A binder for the co-chaperone DjlA N-terminal domain-containing protein of a Gammaproteobacteria bacterium faces a mixed chemical problem. The site is largely helical, with a hydrophobic patch of methionine, isoleucine, leucine, valine and alanine bordered by polar side chains, many of them acidic. The binder has to cover the greasy part while accommodating the charges around it. All structures and binding outcomes here come from computation, not experiment.

The target sequence is: MKDLFKRFFQDHLELVDKPDDPGHRIRVAAAALMIEVARADFDMDAEELSSIEALLQSTLSLDQEELVSLIDMAHVESRDSTSLHAFTRLIHEHYDEAQKVQLFEHLWAVAYADGRLDKYEEYLLRKIADLIYLPHQHFVQSKLRVLEAREQND

The starting design, an 89-residue minibinder, is: SIRSFFSYAINKYNKGLFVLVFAILFESNDLSDEAQEELYSLRDEADRIFDRRYELKKDGSASDEEIEEAFKRLLELVEEIIEIVRESQ

Structure prediction before any mutation:
């Protein structure tokens, strides 16, 4: 069984050497960061987390390494997971500043979904911003845009 | 399916899950500027309807018809969101 799994994994890695979508790993990284923020904010049960992982696997065509990284991040008790640093590195290396701002507008929207922001969520968002080298002014600006949009309801 | 995840969030009154699924869908696709603006408008309307449904449920005096109308509108918004993303591919 382990040998069959290794062979299956190696065969898929060879197919991934010719990706149909060069942005695939970057999109997986963005989705993973959004899930981590959501997990920090509200108490996702195991069924809900499994459903989101299945959505990602089917929608993004995750390979086994990517799935393992997402599972590892979901089970890490600390804020400094190896998977978190890997995902943020991919975002920093491939996103321009406008894309980073857009990502953070989504991260703030997820964090503020219930109308509250606790210290852990804000710390996590600041850590992500630092790891992707998002300038402080853009970090604050993306937060204010999300707050203003919620107040105006347009 | 993506529709099933949106519907689950709506049925559970879970705006956080709705916003998460929306954000994943948005970031997972190459979207024109026009599609992005349309999607943001739909998300903002959905957000307002989620808040209205919560208030109607708490109020206790809201009619079953008012609650059902909000639910139907959220489902319509989900279909519009999915169609915009599909057309962008």
């Amino acid at each position: 069984m382990k040998d069959l799994f290794k062979r299956f994994f190696q065969d898929h890695l060879e197919l991934v050497d010719k990706p149909d979508d060069p942005g695939h790993r970057i999109r997986v990284a963005a989705a993973a960061l959004m899930i981590e923020v959501a997990r920090a904010d509200f108490d996702m049960d195991a069924e809900e987390l499994s459903s989101i992982e299945a959505l990602l696997q089917s929608t993004l065509s995750l390979d086994q390494e990517e799935l393992v990284s997402l599972i590892d991040m979901a089970h890490v008790e600390s804020r400094d997971s190896t998977s978190l640093h890997a995902f943020t590195r991919l975002i920093h290396e491939h996103y321009d500043e406008a894309q980073k701002v857009q990502l953070f507008e989504h991260l703030w929207a997820v964090a503020y979904a219930d109308g509250r922001l606790d210290k852990y969520e804000e710390y996590l968002l600041r850590k992500i911003a630092d790891l992707i080298y998002l300038p402080h002014q853009h970090f604050v600006q993306s937060k204010l845009r999300v707050l203003e949009a919620r107040e105006q309801n347009d | 399916s993506i529709r099933s995840f949106f519907s689950y969030a709506i049925n559970k009154y879970n705006k956080g899950l709705f916003v998460l699924v929306f954000a994943i869908l948005f970031e997972s696709n190459d979207l024109s500027d026009e599609a992005q603006e349309e999607l943001y408008s739909l998300r903002d309307e959905a957000d307002r309807i989620f808040d209205r449904r919560y208030e109607l449920k708490k109020d206790g005096s809201a009619s079953d018809e008012e609650i059902e109308e909000a639910f139907k509108r959220l489902l319509e918004l989900v279909e519009e969101i999915i169609e915009i993303v599909r057309e962008s591919q």

Binder helix 2 lies across the patch, with its L20 against target M34, I35, A38 and I52. Helix 1 runs alongside target E48, S51 and L55, and helix 3 reaches target H106, R150 and N153. Each design is made from the best so far, the working design, and compared with it.

## Design 1: N14D

N14D alters a binder loop residue that only grazes target E48. The variant is predicted to engage the target far less tightly than the starting design, and it is dropped.

No reliable pose emerges, so there are no new contacts to inspect. Aspartate is nearly the same shape as asparagine, but trades a hydrogen-bond donor for a negative charge. Repulsion from E48 and its acidic neighbours is the likely cause.

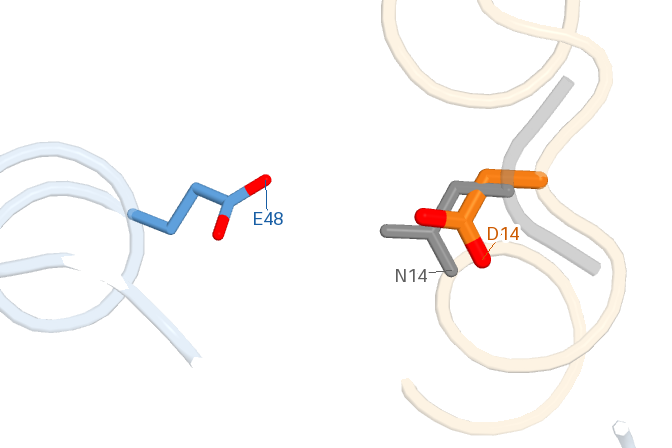
N14D beside target E48, with the variant laid onto the earlier pose, the old side chain in gray, the new one in orange and target residues in blue. The close-ups each come from a single predicted structure, whose polar contacts are dashed; the text follows the consensus of the predictions, so the two can differ.

## Design 2: S28E+D44E

Binder S28, in helix 2, brushes target R27 and L60, while D44, in helix 3, has no lasting target contact. The S28E+D44E variant is judged a weaker binder in the prediction, and neither substitution is kept.

Its placement on the target is uncertain. Glutamate might pair with R27, but it could also be too bulky or too polar for the space near L60. We cannot separate that effect from D44E.

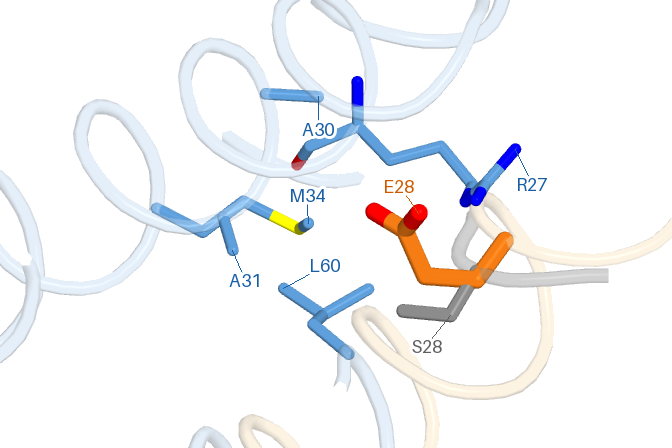
S28E with target R27, A30, A31, M34 and L60.

## Design 3: F26N+S41H

Binder F26, in helix 2, rests against target Q102 and H106, whereas S41, in helix 3, makes no consistent contact. In the model, F26N+S41H seems to hurt binding, so the starting design stays.

The complex cannot be placed with confidence. Asparagine lacks the broad, flat face that phenylalanine offers to H106, which makes F26N the more obvious suspect, although S41H may contribute.

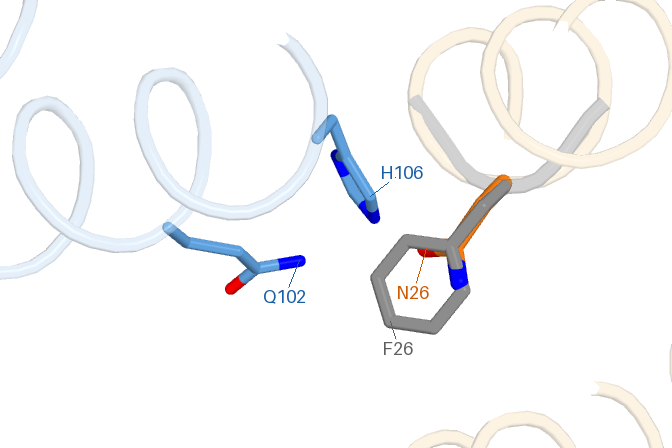
F26N with target Q102 and H106.

## Design 4: Y54R

Y54R replaces a tyrosine in binder helix 3 that has no regular contact with the target. It is a predicted improvement for binding, and becomes the working design.

The arginine makes no steady contact either, so the contacts do not explain the gain. A more favourable overall charge toward an acidic target is one possibility.

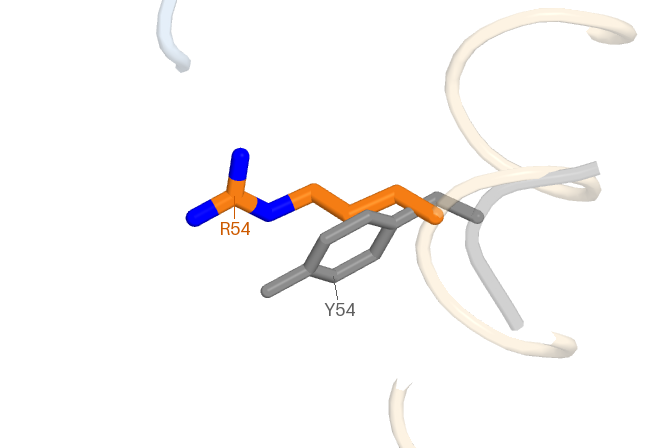
Y54R, with no target residue close enough to be drawn.

## Design 5: Y8V

Binder Y8, in helix 1, lies against target E47 and E48 and hydrogen-bonds to E47. Compared with the working design, Y8V is predicted to enhance affinity, and it is carried forward.

Valine loses the hydrogen bond but still touches both glutamates and adds target S51, which binder F5 gives up. Binder K12 now meets E47 and E48, and L17 meets E48. Removing the large ring probably lets this part of the binder settle against the acidic edge, which may be worth more than the hydrogen bond.

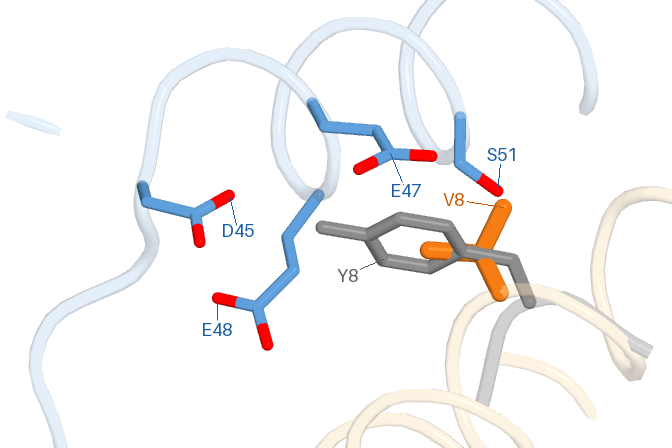
Y8V with target D45, E47, E48 and S51.

## Design 6: F5I+Y13G

Binder F5, in helix 1, contacts target A54 and L55, and Y13, in the following loop, has no stable contact. F5I+Y13G boosts the computed affinity, and both substitutions join the working design.

Isoleucine keeps A54 and L55 and also reaches S51. Glycine stays clear of the target, but neighbouring binder K12 gains target D45. A compact branched side chain may fit the target helix better, or glycine may ease the turn between the binder's helices. The credit belongs to the pair.

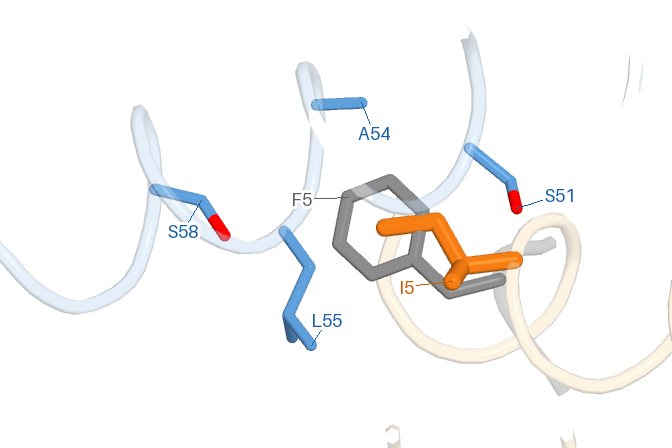
F5I with target S51, A54, L55 and S58.

## Design 7: E27M

Binder E27, in helix 2, sits against target M34 and H106 and hydrogen-bonds to Y95 and Q102. The binder bearing E27M is expected to hold the target far less tightly than the working design, and is set aside.

There is no trustworthy pose. Methionine cannot reproduce the carboxylate's hydrogen bonds and still needs room for a long side chain, so it may fit poorly among these polar groups. That does not establish that the hydrogen bonds themselves are indispensable.

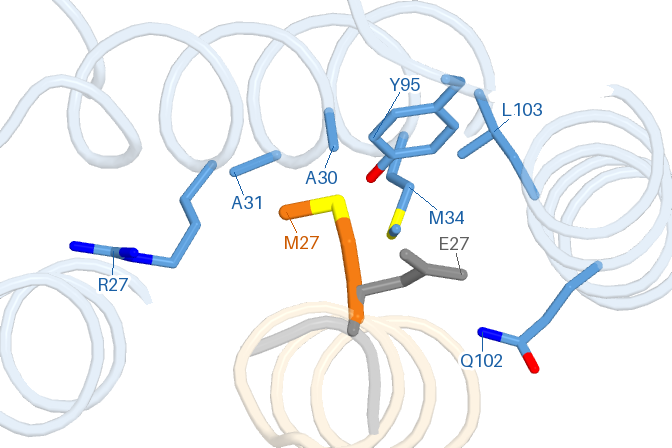
E27M laid onto the earlier pose, with target R27, A30, A31, M34, Y95, Q102 and L103.

## Design 8: K12E+L20V

Binder K12, in helix 1, lies along target D45, E47 and E48, forming salt bridges with D45 and E47. L20 occupies the hydrophobic patch of target M34, I35, A38 and I52. Predicted binding for K12E+L20V is judged far worse, and the pair is discarded.

E12 puts a negative charge beside those same acids, presumably turning attraction into repulsion. V20 reaches only A38 and V110. Binder A23 and I24 pick up target M34 and A31, but V8 loses E48 and S51, and N14 loses F42. Both the acidic edge and the hydrophobic centre are disturbed, so either substitution could be costly.

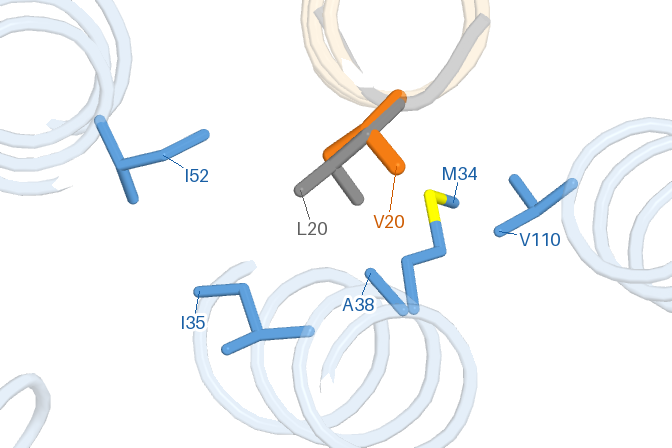
L20V, from K12E+L20V, with target M34, I35, A38, I52 and V110.

## Design 9: L20V

L20V now comes alone, shortening the leucine that touches target M34, I35, A38 and I52 while leaving binder K12 in place. It seems to hurt modelled binding and is not retained.

Valine contacts only target V110. Binder A23 and I24 again gain M34 and A31, while K12 loses D45. The shorter side chain probably cannot fill the patch as leucine does. The penalty is smaller than for K12E+L20V, suggesting that the charge reversal adds a cost of its own.

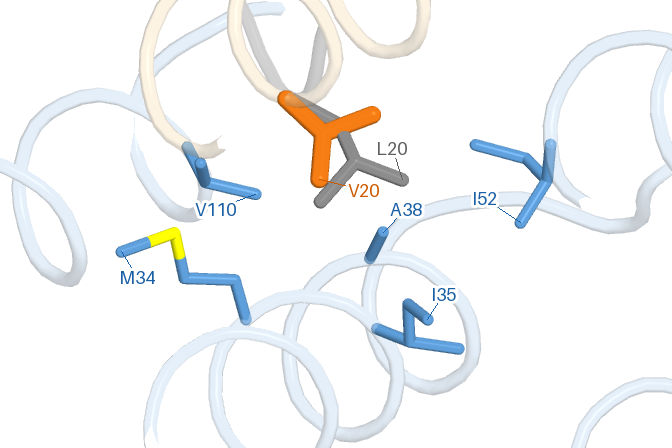
L20V with target M34, I35, A38, I52 and V110.

## Design 10: S28A

S28A removes the hydroxyl from a binder serine that lightly touches target R27, T59 and L60. The prediction makes it a roughly neutral change for binding, and the working design keeps serine.

Alanine skims the same residues, so the hydroxyl appears to contribute little. Together with S28E+D44E, this is consistent with a spot suited to small side chains, though it does not prove a size limit.

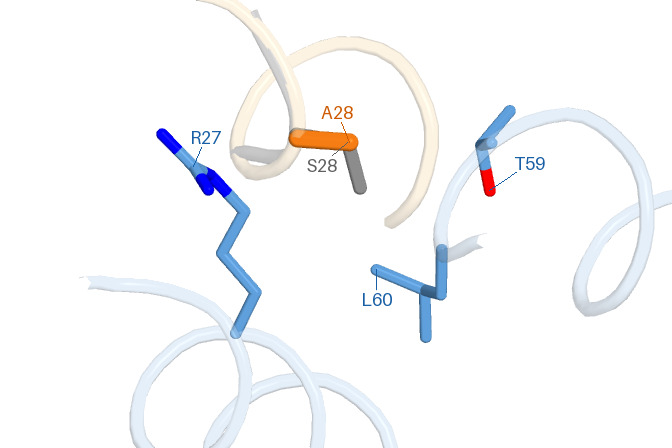
S28A with target R27, T59 and L60.

## Design 11: R48K

Binder R48, in helix 3, has no persistent target contact in the working design. R48K is predicted to leave affinity about where it is, and is not adopted here.

Lysine preserves the charge and touches target N153. That peripheral contact apparently adds little.

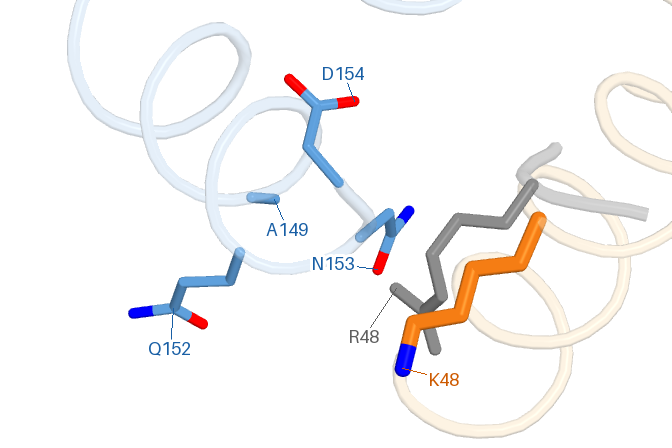
R48K with target A149, Q152, N153 and D154.

## Design 12: G16K+N29L+R48K

Binder G16, near the start of helix 2, makes glancing contact with target F42 and A113. Neither N29, in a loop, nor R48 has a steady contact. G16K+N29L+R48K raises the computed affinity, and all three substitutions are carried forward.

K16 extends along target A38, V110, A113 and D114 and forms salt bridges with D41, D114 and E121. L29 stays off the target and K48 touches N153. Binder V19 gains A113 and I24 gains I35, while K12 loses D45 and E27 loses its hydrogen bond to Q102.

Lysine suits this position chemically, with a hydrocarbon stem for the nonpolar wall and a charged tip for the acids. Since R48K alone is about neutral, G16K is the likeliest source of the gain, but it is never separated from N29L.

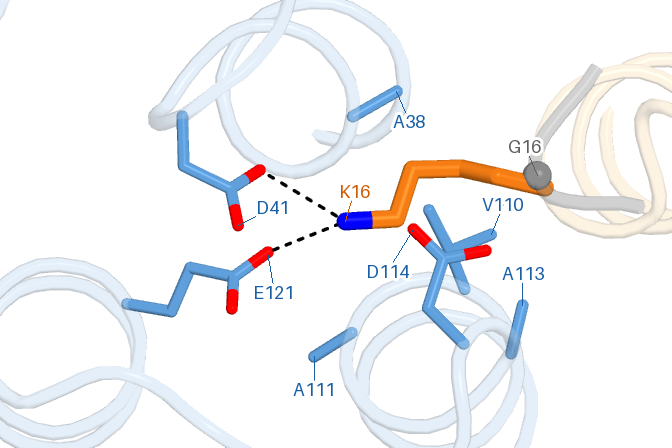
G16K with target A38, D41, V110, A111, A113, D114 and E121.

## Design 13: I5E+K16I+K48Y

Binder I5 touches target S51, A54 and L55, K16 bridges to D41, D114 and E121, and K48 touches N153. With I5E+K16I+K48Y, the binder is predicted to engage the target less tightly, so the working design stands.

E5 and Y48 keep their predecessors' neighbours. I16 contacts A38, D41, F42, A113 and D114 but can form no salt bridges. That loss is a plausible cause, as is placing a carboxylate against A54 and L55. All three substitutions also make the binder more negative toward an acidic target, and their effects cannot be disentangled.

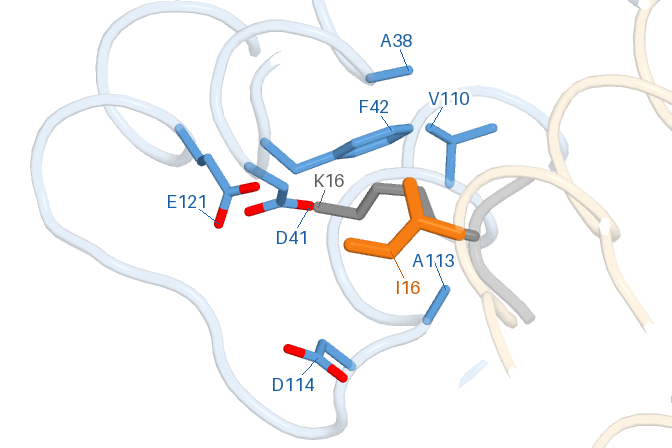
K16I with target A38, D41, F42, V110, A113, D114 and E121.

## Design 14: E83A

E83A falls in binder helix 4, where the glutamate has no sustained target contact. Its predicted binding is judged about equivalent, and it is not kept.

Alanine is likewise away from the target. Binder K16 loses its salt bridge with D114 without apparent cost, perhaps because D41 and E121 remain. Removing a negative charge evidently does not help everywhere.

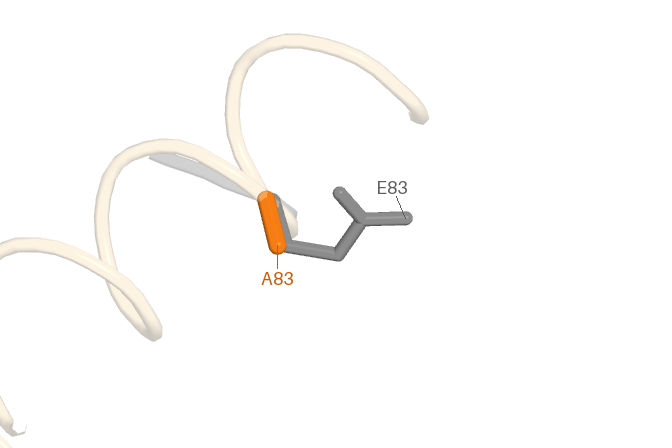
E83A, with no target residue near enough to be drawn.

## Design 15: R43G

Binder R43, in helix 3, just reaches target H106 and A109. R43G seems to weaken binding in the model and is left behind.

Glycine has no steady contact. Binder E27 gains target L103 and R54 forms a salt bridge with D114, but K16 loses D114 altogether and V8 loses S51. Glycine tends to destabilise helices, so these scattered shifts may reflect poorer support for the binding face. The lost positive charge could also matter.

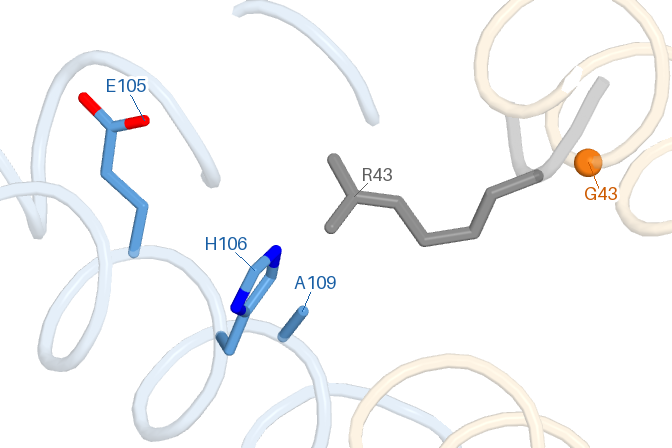
R43G with target E105, H106 and A109.

## Design 16: L17M+E27V

Binder L17, in helix 2, contacts target E48 and I52. E27 rests on M34 and H106 and hydrogen-bonds to Y95 and H106. L17M+E27V is expected to leave affinity roughly intact, and the working design is unchanged.

M17 keeps only E48, and V27 lies against A30 and M34 without the hydrogen bonds. Binder F22, A23 and S28 gain target H106, M34 and T59 respectively, while V8 loses E48 and S51. New packing may offset the lost polar contacts.

The penalty for E27M therefore probably involves more than losing the carboxylate. Compact valine may fit where methionine does not, though L17M and the substitutions adopted in between complicate the comparison.

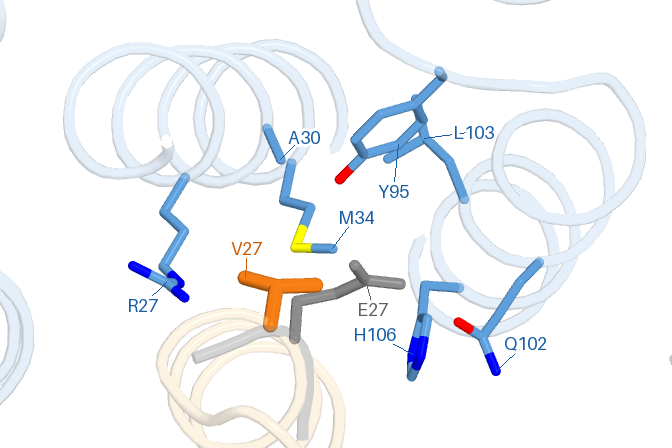
E27V with target R27, A30, M34, Y95, Q102, L103 and H106.

## What the target wants

The best design overall is design 12, which carries F5I+Y8V+Y13G+G16K+N29L+R48K+Y54R. Its modelled interface is confident, and its predicted binding is far better than that of the starting design.

Its sequence is: SIRSIFSVAINKGNKKLFVLVFAILFESLDLSDEAQEELYSLRDEADKIFDRRRELKKDGSASDEEIEEAFKRLLELVEEIIEIVRESQ

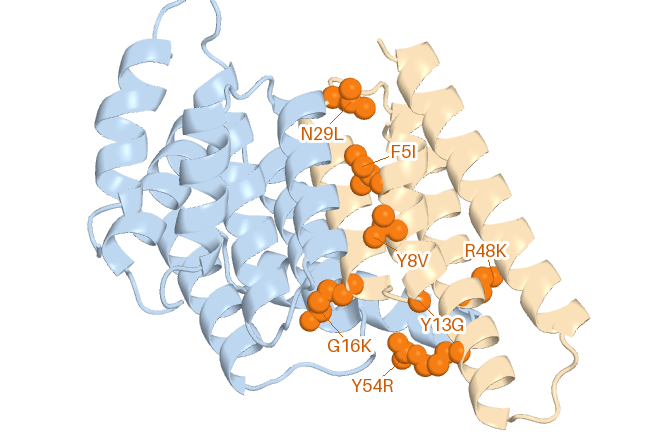
The whole final complex, with the target in pale blue, the binder in pale orange and side chains that differ from the start as orange spheres.

The predictions favour a hydrophobic centre on binder helix 2. Leucine at position 20 covers target M34, I35, A38 and I52, supported by L17, V19, V21 and I24. Beside it, binder A23, F26, E27 and Y40 gather around target H106. Position 27 takes a hydrogen-bonding glutamate or, at least alongside L17M, a valine. On helix 1, compact branched side chains are favoured over aromatic rings, clearly at position 8 and more tentatively at 5.

At the acidic edges, the predictions favour lysine at binder position 12, facing target D45 and E47, and at 16, facing D41, D114 and E121. A neutral asparagine at 14 hydrogen-bonds to target E48 in the final model. Binder D47 pairs with target R150 in both the starting and final complexes, but its contribution is untested.

The things to avoid, by these predictions, are negative charge at 14 and probably 12, shortening L20 to valine, methionine at 27 and glycine at 43. Removing the ring at 26, putting glutamate at 5 or 28, and removing the charge at 16 are also suspect, although each is seen only in combination.